Interviewer: The target is an ester cyclase from Shewanella.

Target sequence: MSDKETLSPLQQQYVDIFEEHMAAEFEQKSIHDTMATMDNNPYVINIPTLRGGDNYHDVREFYEKEFIGHFPDDMKIEVISKSFNTDLLVTELVMSLSHDQEIPWLLPNVAPTNKKIAFFTIVIVIVNFKDGKVASERIYWDQASVLAQVGLIDEEKLPVNGQGCVHKLLELVKSRA

Starting minibinder: MFEDMLADLHEFYAELEEEYKNTDEGDTEKREELAKDLKDTAKQIERVADMNVVMDEFLAAKQ

Designer: Every structure and binding effect here is computed, and none is measured.

Interviewer: On the binder, F12 rests against the target's N114 and K115, and A61 against its K174. Are F12K and A61V together favourable or unfavourable for binding?

Designer: Unfavourable, by prediction, so the starting design remains the parent sequence. The mutant has no reliably placed complex. A lysine near the target's K115 might be repelled, and valine suits a helix less than alanine does, but either swap could be responsible.

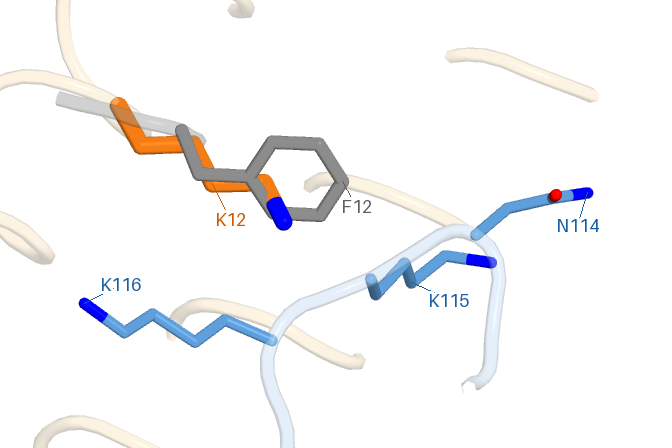
F12K near the target's N114, K115 and K116, with the old side chain gray, the new one orange and target residues blue. Throughout, dashed lines are the polar contacts of just the one model drawn; only those that persist from model to model count as bonds in the text.

Interviewer: M51, in the binder's second helix, sits among the target's F120, Q163, V166 and H167. Judge M51W: does binding drop?

Designer: Yes, predicted binding drops sharply, and the swap is discarded. No dependable pose emerges. Methionine is slim and flexible, so I suspect it fits a space that cannot take tryptophan's rigid double ring.

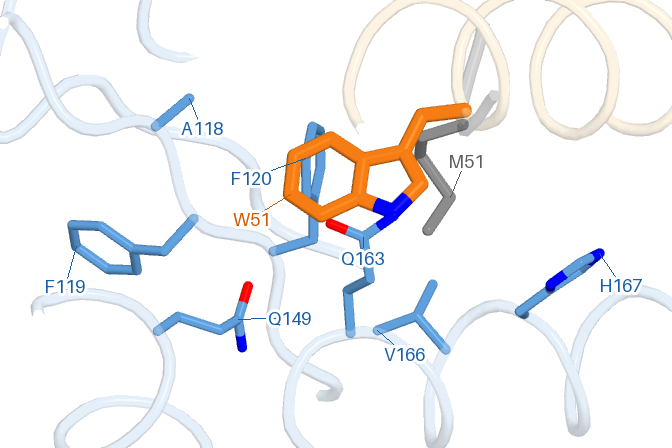
M51W overlaid on the parent's pose, with target residues including F120, Q163, V166 and H167.

Interviewer: F2, in the binder's opening loop, lies against the target's K76, S96 and F120. Which way does affinity move with F2Y?

Designer: Upward in the prediction, and this mutant becomes the parent sequence. Y2 touches the same three residues. Its hydroxyl may suit that partly polar setting, though no new contact explains the gain.

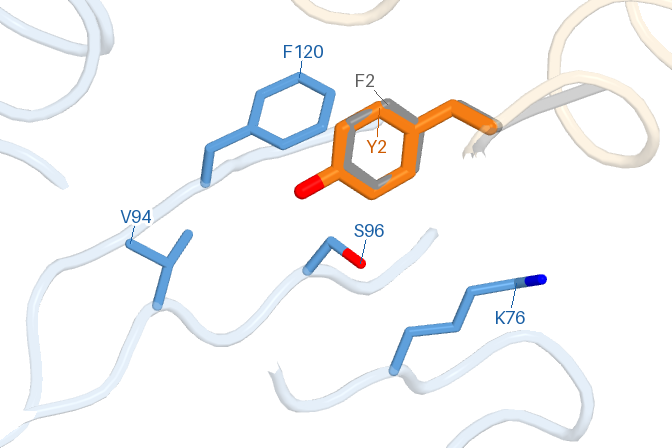
F2Y beside the target's K76, V94, S96 and F120.

Interviewer: Late in the second helix, the binder's F58 covers the target's I80, L170 and V173, and L59 touches its E78. Is F58K with L59F likely to strengthen binding?

Designer: No, it is predicted to weaken it greatly, so neither stays. The binder's placement becomes uncertain. Putting a charge against three hydrophobic side chains is plausibly costly, although the bulkier F59 may contribute.

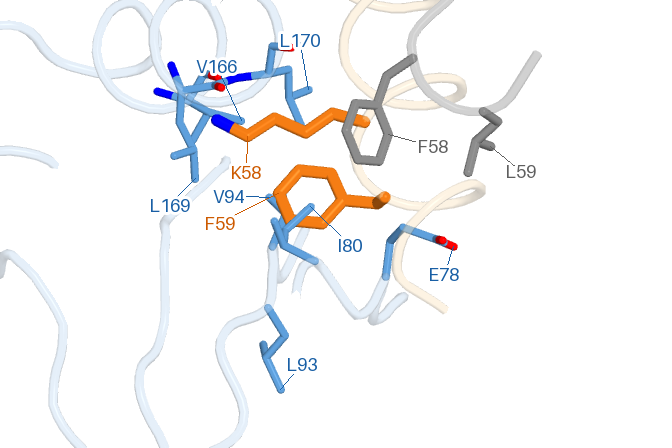
F58K and L59F overlaid on the parent's pose, with target residues including E78, I80 and L170.

Interviewer: The binder's E57 forms a salt bridge with the target's K174. Good or bad for binding: E57F?

Designer: Bad, as modelled, and E57 stays. F57 still leans on K174, and the binder's F12 picks up contact with the target's K116. Apparently that packing cannot replace the attraction between opposite charges.

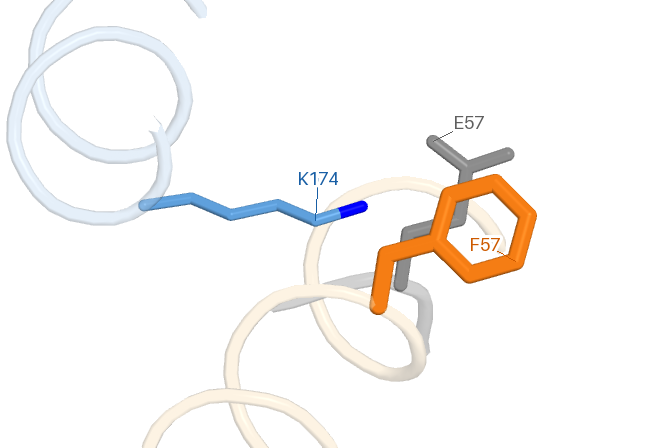
E57F beside the target's K174.

Interviewer: The binder's F12 now touches the target's K115, while F58 still covers I80, L170 and V173. What is F12D with F58Y likely to do to binding?

Designer: Enhance it, the prediction says, and both enter the parent sequence. Y58 keeps the same hydrophobic partners, while D12 makes no lasting contact. Tyrosine preserves the ring, and aspartate could suit the nearby target lysines, but the contacts don't reveal which swap helps.

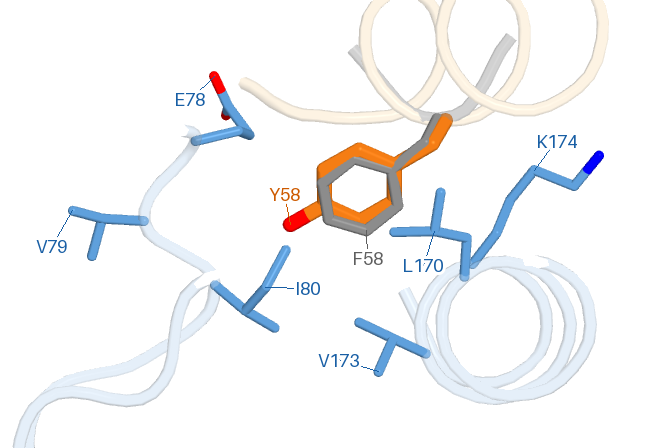
F58Y with target residues including I80, L170 and V173.

Interviewer: The binder's M51 touches the target's F120, Q163, V166 and H167, and V54, a helical turn along, meets H167 and L170. Is M51R with V54I favourable or unfavourable?

Designer: Strongly unfavourable in the computation, and both are dropped. There is no trustworthy pose to inspect. Arginine would bring a charge into a largely hydrophobic site, and isoleucine adds bulk next door; either might disrupt the fit.

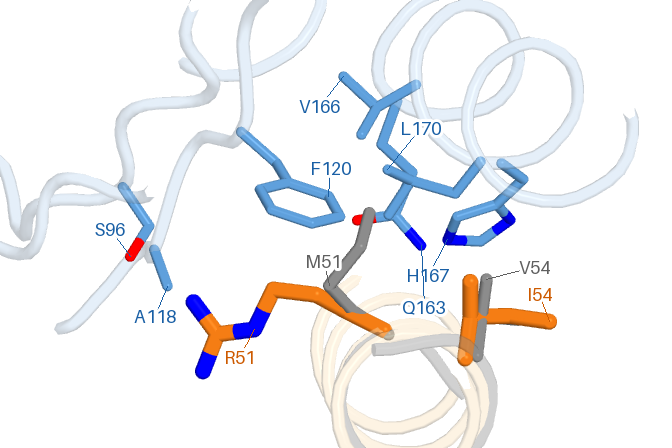
M51R and V54I with target residues including F120, V166, H167 and L170.

Interviewer: The binder's Y2 rests on the target's K76, S96 and F120. Its R47 hydrogen-bonds to the target's Q149, Q163 and A118 backbone. Judge Y2F with R47V: does binding drop?

Designer: Yes, it is predicted to fall steeply, so the parent sequence stands. F2 keeps the same neighbours, but V47 only packs against Q163, and the binder's M1 loses the target's E78. Valine has neither arginine's reach nor its side-chain hydrogen-bond donors, which probably matters. Still, Y2F also undoes an earlier gain, so R47V cannot take all the blame.

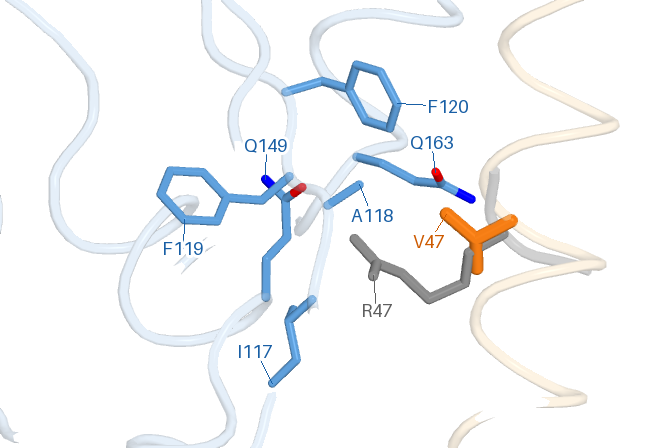
R47V with target residues including A118, Q149 and Q163.

Interviewer: In the second helix, the binder's Q44 only grazes the target's I117 and A118, while M51 fills its site by F120, Q163, V166 and H167. Where does affinity go with Q44Y and M51Q?

Designer: Downward, by prediction, and neither is kept. Y44 packs against I117. Q51 retains F120 and hydrogen-bonds to Q163 and H167, but loses V166. Meanwhile the binder's R47 gives up its bonds to the Q149 and Q163 side chains, despite gaining other contacts. Polar Q51 may be a poor trade for hydrophobic packing, though Y44 could also be the cause.

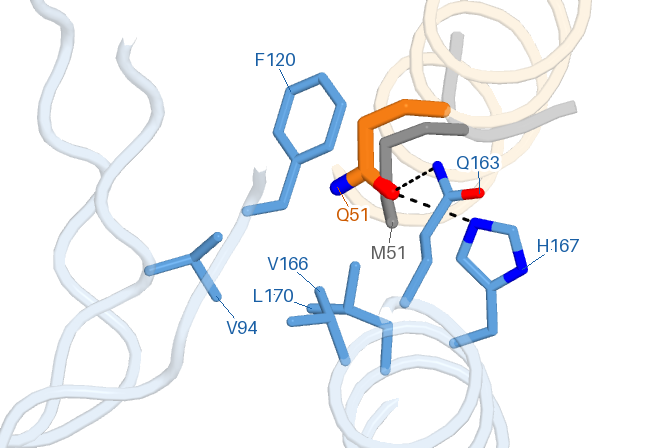
M51Q with target residues including F120, Q163, V166 and H167.

Interviewer: M1, at the binder's tip, lies along the target's K76 and E78. Is M1I likely to strengthen binding?

Designer: No, the prediction is weaker binding, so M1 stays. I1 merely brushes K76, although the binder's M5 gains contact with the target's L97. Shorter, branched isoleucine probably cannot reach across both residues.

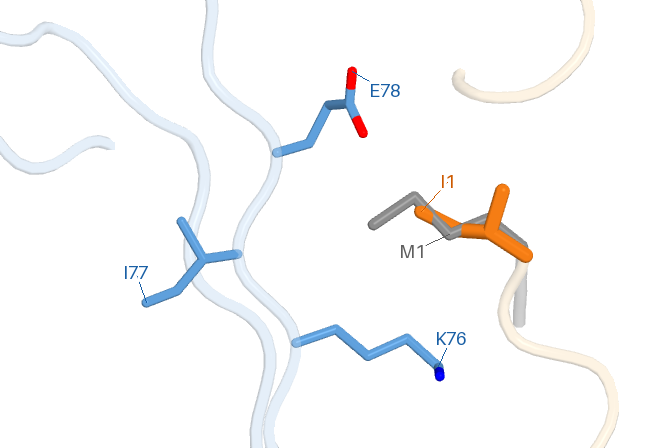
M1I beside the target's K76, I77 and E78.

Interviewer: L9, in the binder's first helix, has no stable target contact at this point, and V54 touches the target's H167 and L170. Good or bad: L9Y with V54A?

Designer: Good for predicted binding, and both join the parent sequence. Y9 packs against the target's K116 and A118 and hydrogen-bonds to S98 and the A118 backbone. A54 hardly touches its old partners, and the binder's M5 and Y2 shift their contacts. Tyrosine's reach and hydroxyl offer an appealing explanation, but the smaller A54 might also let the helix settle, and neither is tested alone.

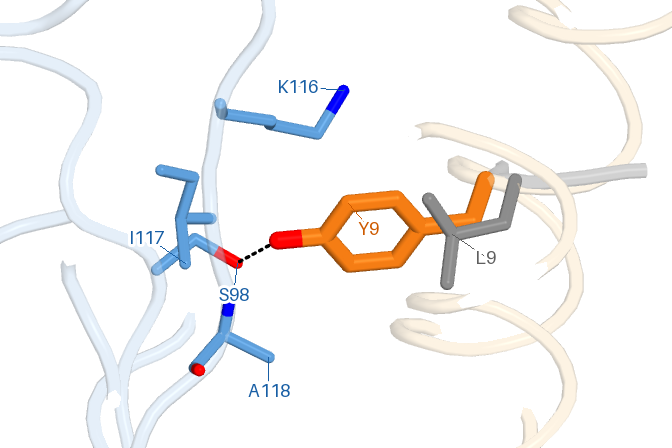
L9Y with the target's S98, K116, I117 and A118.

Interviewer: The binder's D12 now has a salt bridge with the target's K116. What is the reverse swap, D12F, likely to do?

Designer: Likely enhance binding, as computed, so F12 returns to the parent sequence. The ring lies against K115 and K116. The binder's D8 takes over the salt bridge and Y9 adds a hydrogen bond to the target's I117 backbone, though M5 and D37 lose some packing. Lysines have long hydrocarbon stems, so a ring can plausibly cover them while a neighbouring acid pairs with the charge. The earlier gain with F12D and F58Y therefore needn't mean that aspartate was preferred.

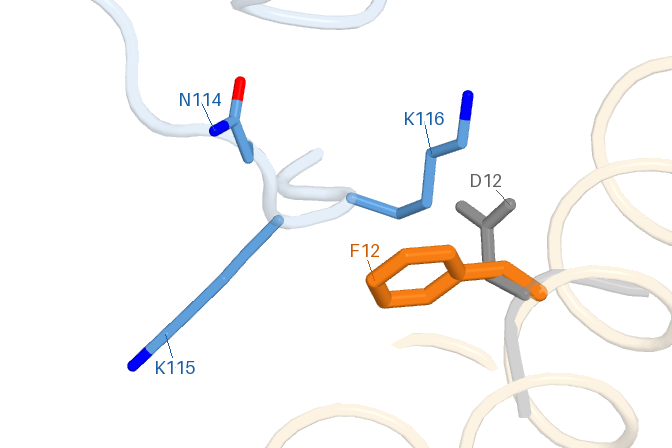
D12F beside the target's N114, K115 and K116.

Interviewer: The binder's H10, in the first helix, and D24, in a loop, make no steady target contact. Is H10K with D24P favourable or unfavourable?

Designer: Neither; it looks neutral in the prediction, and the parent sequence is unchanged. Neither new residue engages the target, which probably explains it, though the binder's Y2 regains the target's K76.

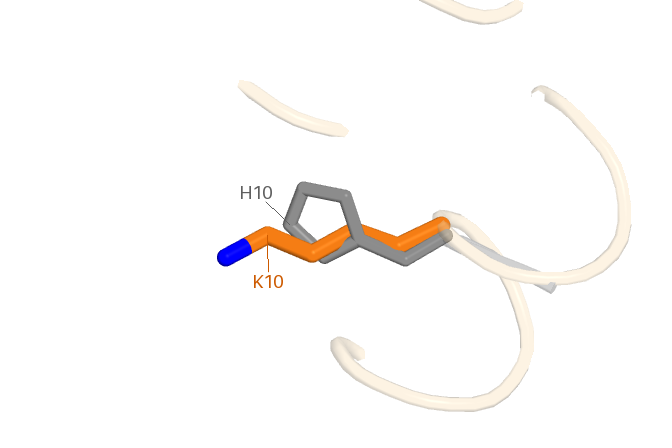
H10K, with no target residue near enough to draw.

Interviewer: M5, in the binder's first helix, rests on the target's L97. Judge M5E: does binding drop?

Designer: Yes, modelled binding drops, so M5 stays. E5 forms a salt bridge with the target's K76 but sits near its like-charged D74. The binder's Y9 loses its bonds to S98 and the I117 backbone, and F12 loses K115. Repulsion and lost hydrophobic packing seem to outweigh the new charge pair.

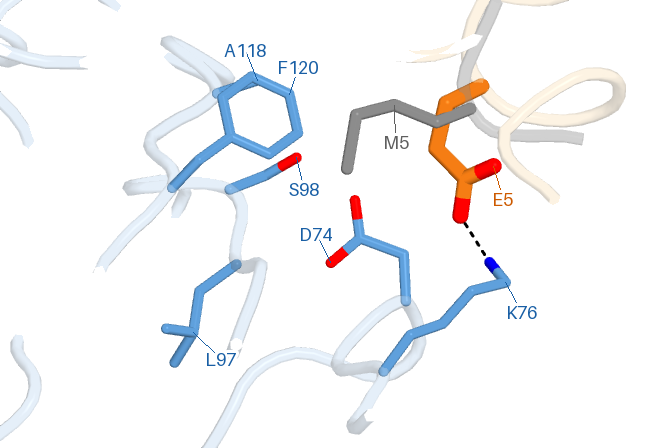
M5E with target residues including D74, K76 and L97.

Interviewer: Like H10, the binder's K36, in the second helix, has no steady target partner. Which way does affinity move with H10K and K36E?

Designer: Nowhere much; predicted affinity stays put, and neither is adopted. Both positions remain out of contact, and the binder's Y9 gains some packing on the target's I117 without evident benefit.

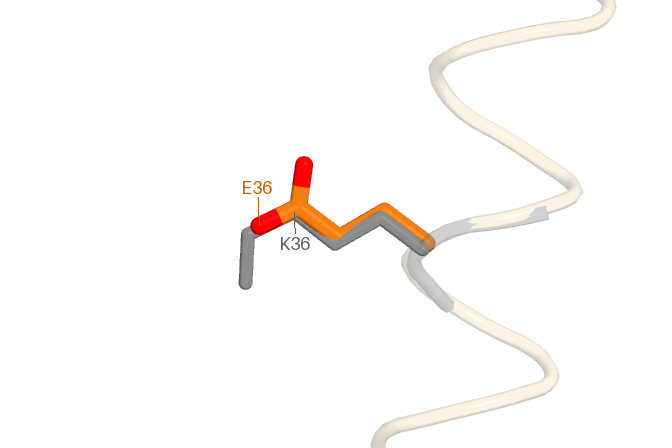
K36E, with no target residue within drawing range.

Interviewer: Is K36E alone, at that same unengaged position, likely to strengthen binding?

Designer: No, it is predicted to be about neutral, so K36 stays. E36 finds no partner either, and is presumably too far from the target for the charge reversal to matter.

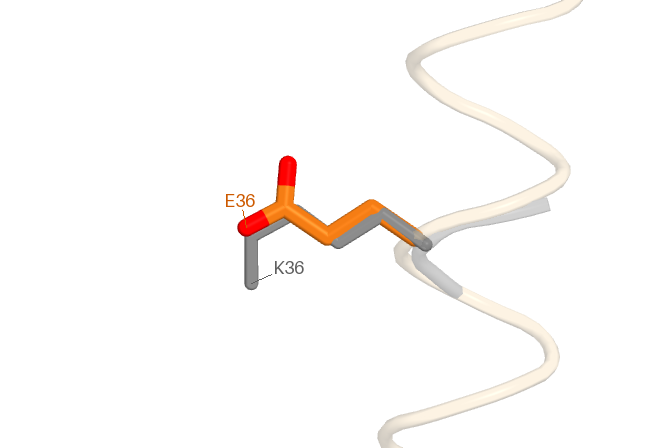
K36E, with no target residue close enough to show.

Interviewer: Good or bad for binding: D24P alone, in the binder loop away from the target?

Designer: Neither, by prediction, and D24 stays. P24 makes no lasting contact. Proline restricts the backbone, but this loop seems to tolerate it.

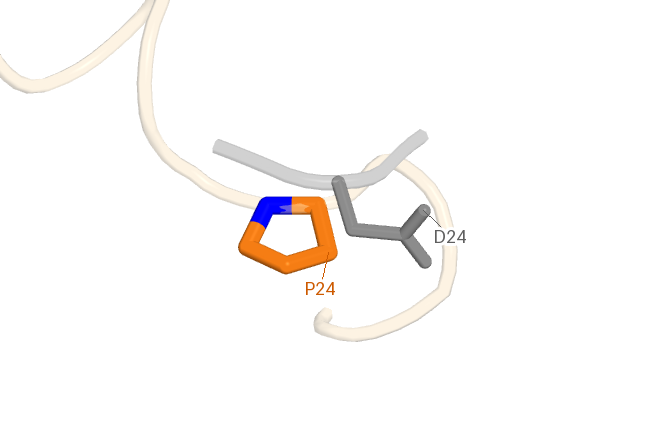
D24P, with no target residue near enough to appear.

Interviewer: What is H10K likely to do by itself, given that the binder's H10 has no steady contact?

Designer: Likely nothing, as modelled, and it isn't kept. K10 stays clear of the target. Neighbouring Y9 again adds packing on the target's I117, apparently too little to matter.

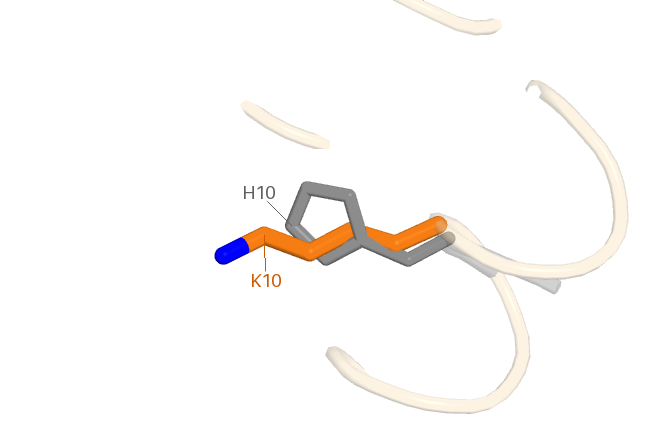
H10K, with no target residue close enough to draw.

Interviewer: Which design comes out best overall?

Designer: The one carrying F2Y, L9Y, V54A and F58Y, with F12 restored. It is predicted to bind far better than the start, and its modelled interface is confident.

Final sequence: MYEDMLADYHEFYAELEEEYKNTDEGDTEKREELAKDLKDTAKQIERVADMNVAMDEYLAAKQ

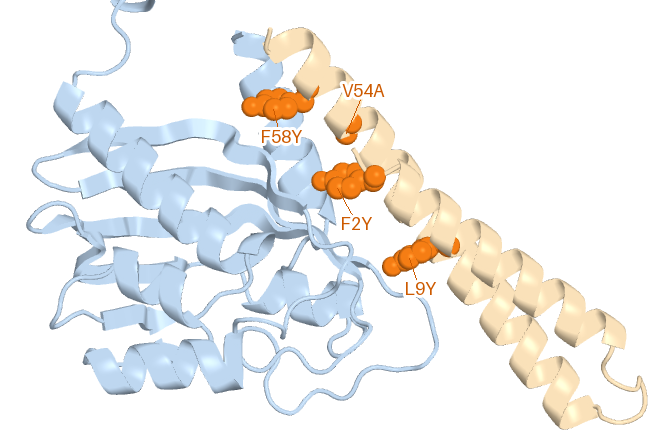
The final complex, with the target pale blue, the binder pale orange and side chains that differ from the start as orange spheres.

Interviewer: What does this target want from a binder?

Designer: On the binder's second helix, the predictions favour flexible, hydrophobic M51 against the target's F120 and V166, and an aromatic ring at 58 over I80, L170 and V173. Around these, they favour R47 hydrogen-bonding to Q149, Q163 and the A118 backbone, and acidic E57 pairing with K174. The binder's M55 and K62 also contact the target, but are untested.

At the binder's other end, they favour long M1 across the target's K76 and E78, Y2 by S96 and F120, and uncharged M5 on L97. F12 suits the stems of K115 and K116, and Y9 supplies packing and hydrogen bonds around S98 and A118, though its predicted benefit is known only together with A54.

They argue against tryptophan at binder position 51, an acid at 5, isoleucine at 1 and losing the E57 salt bridge. Less certainly, because those swaps come in pairs, avoid polar or charged residues at 51, lysine at 12 or 58, and a short side chain at 47. The swaps at 10, 24 and 36 make little predicted difference.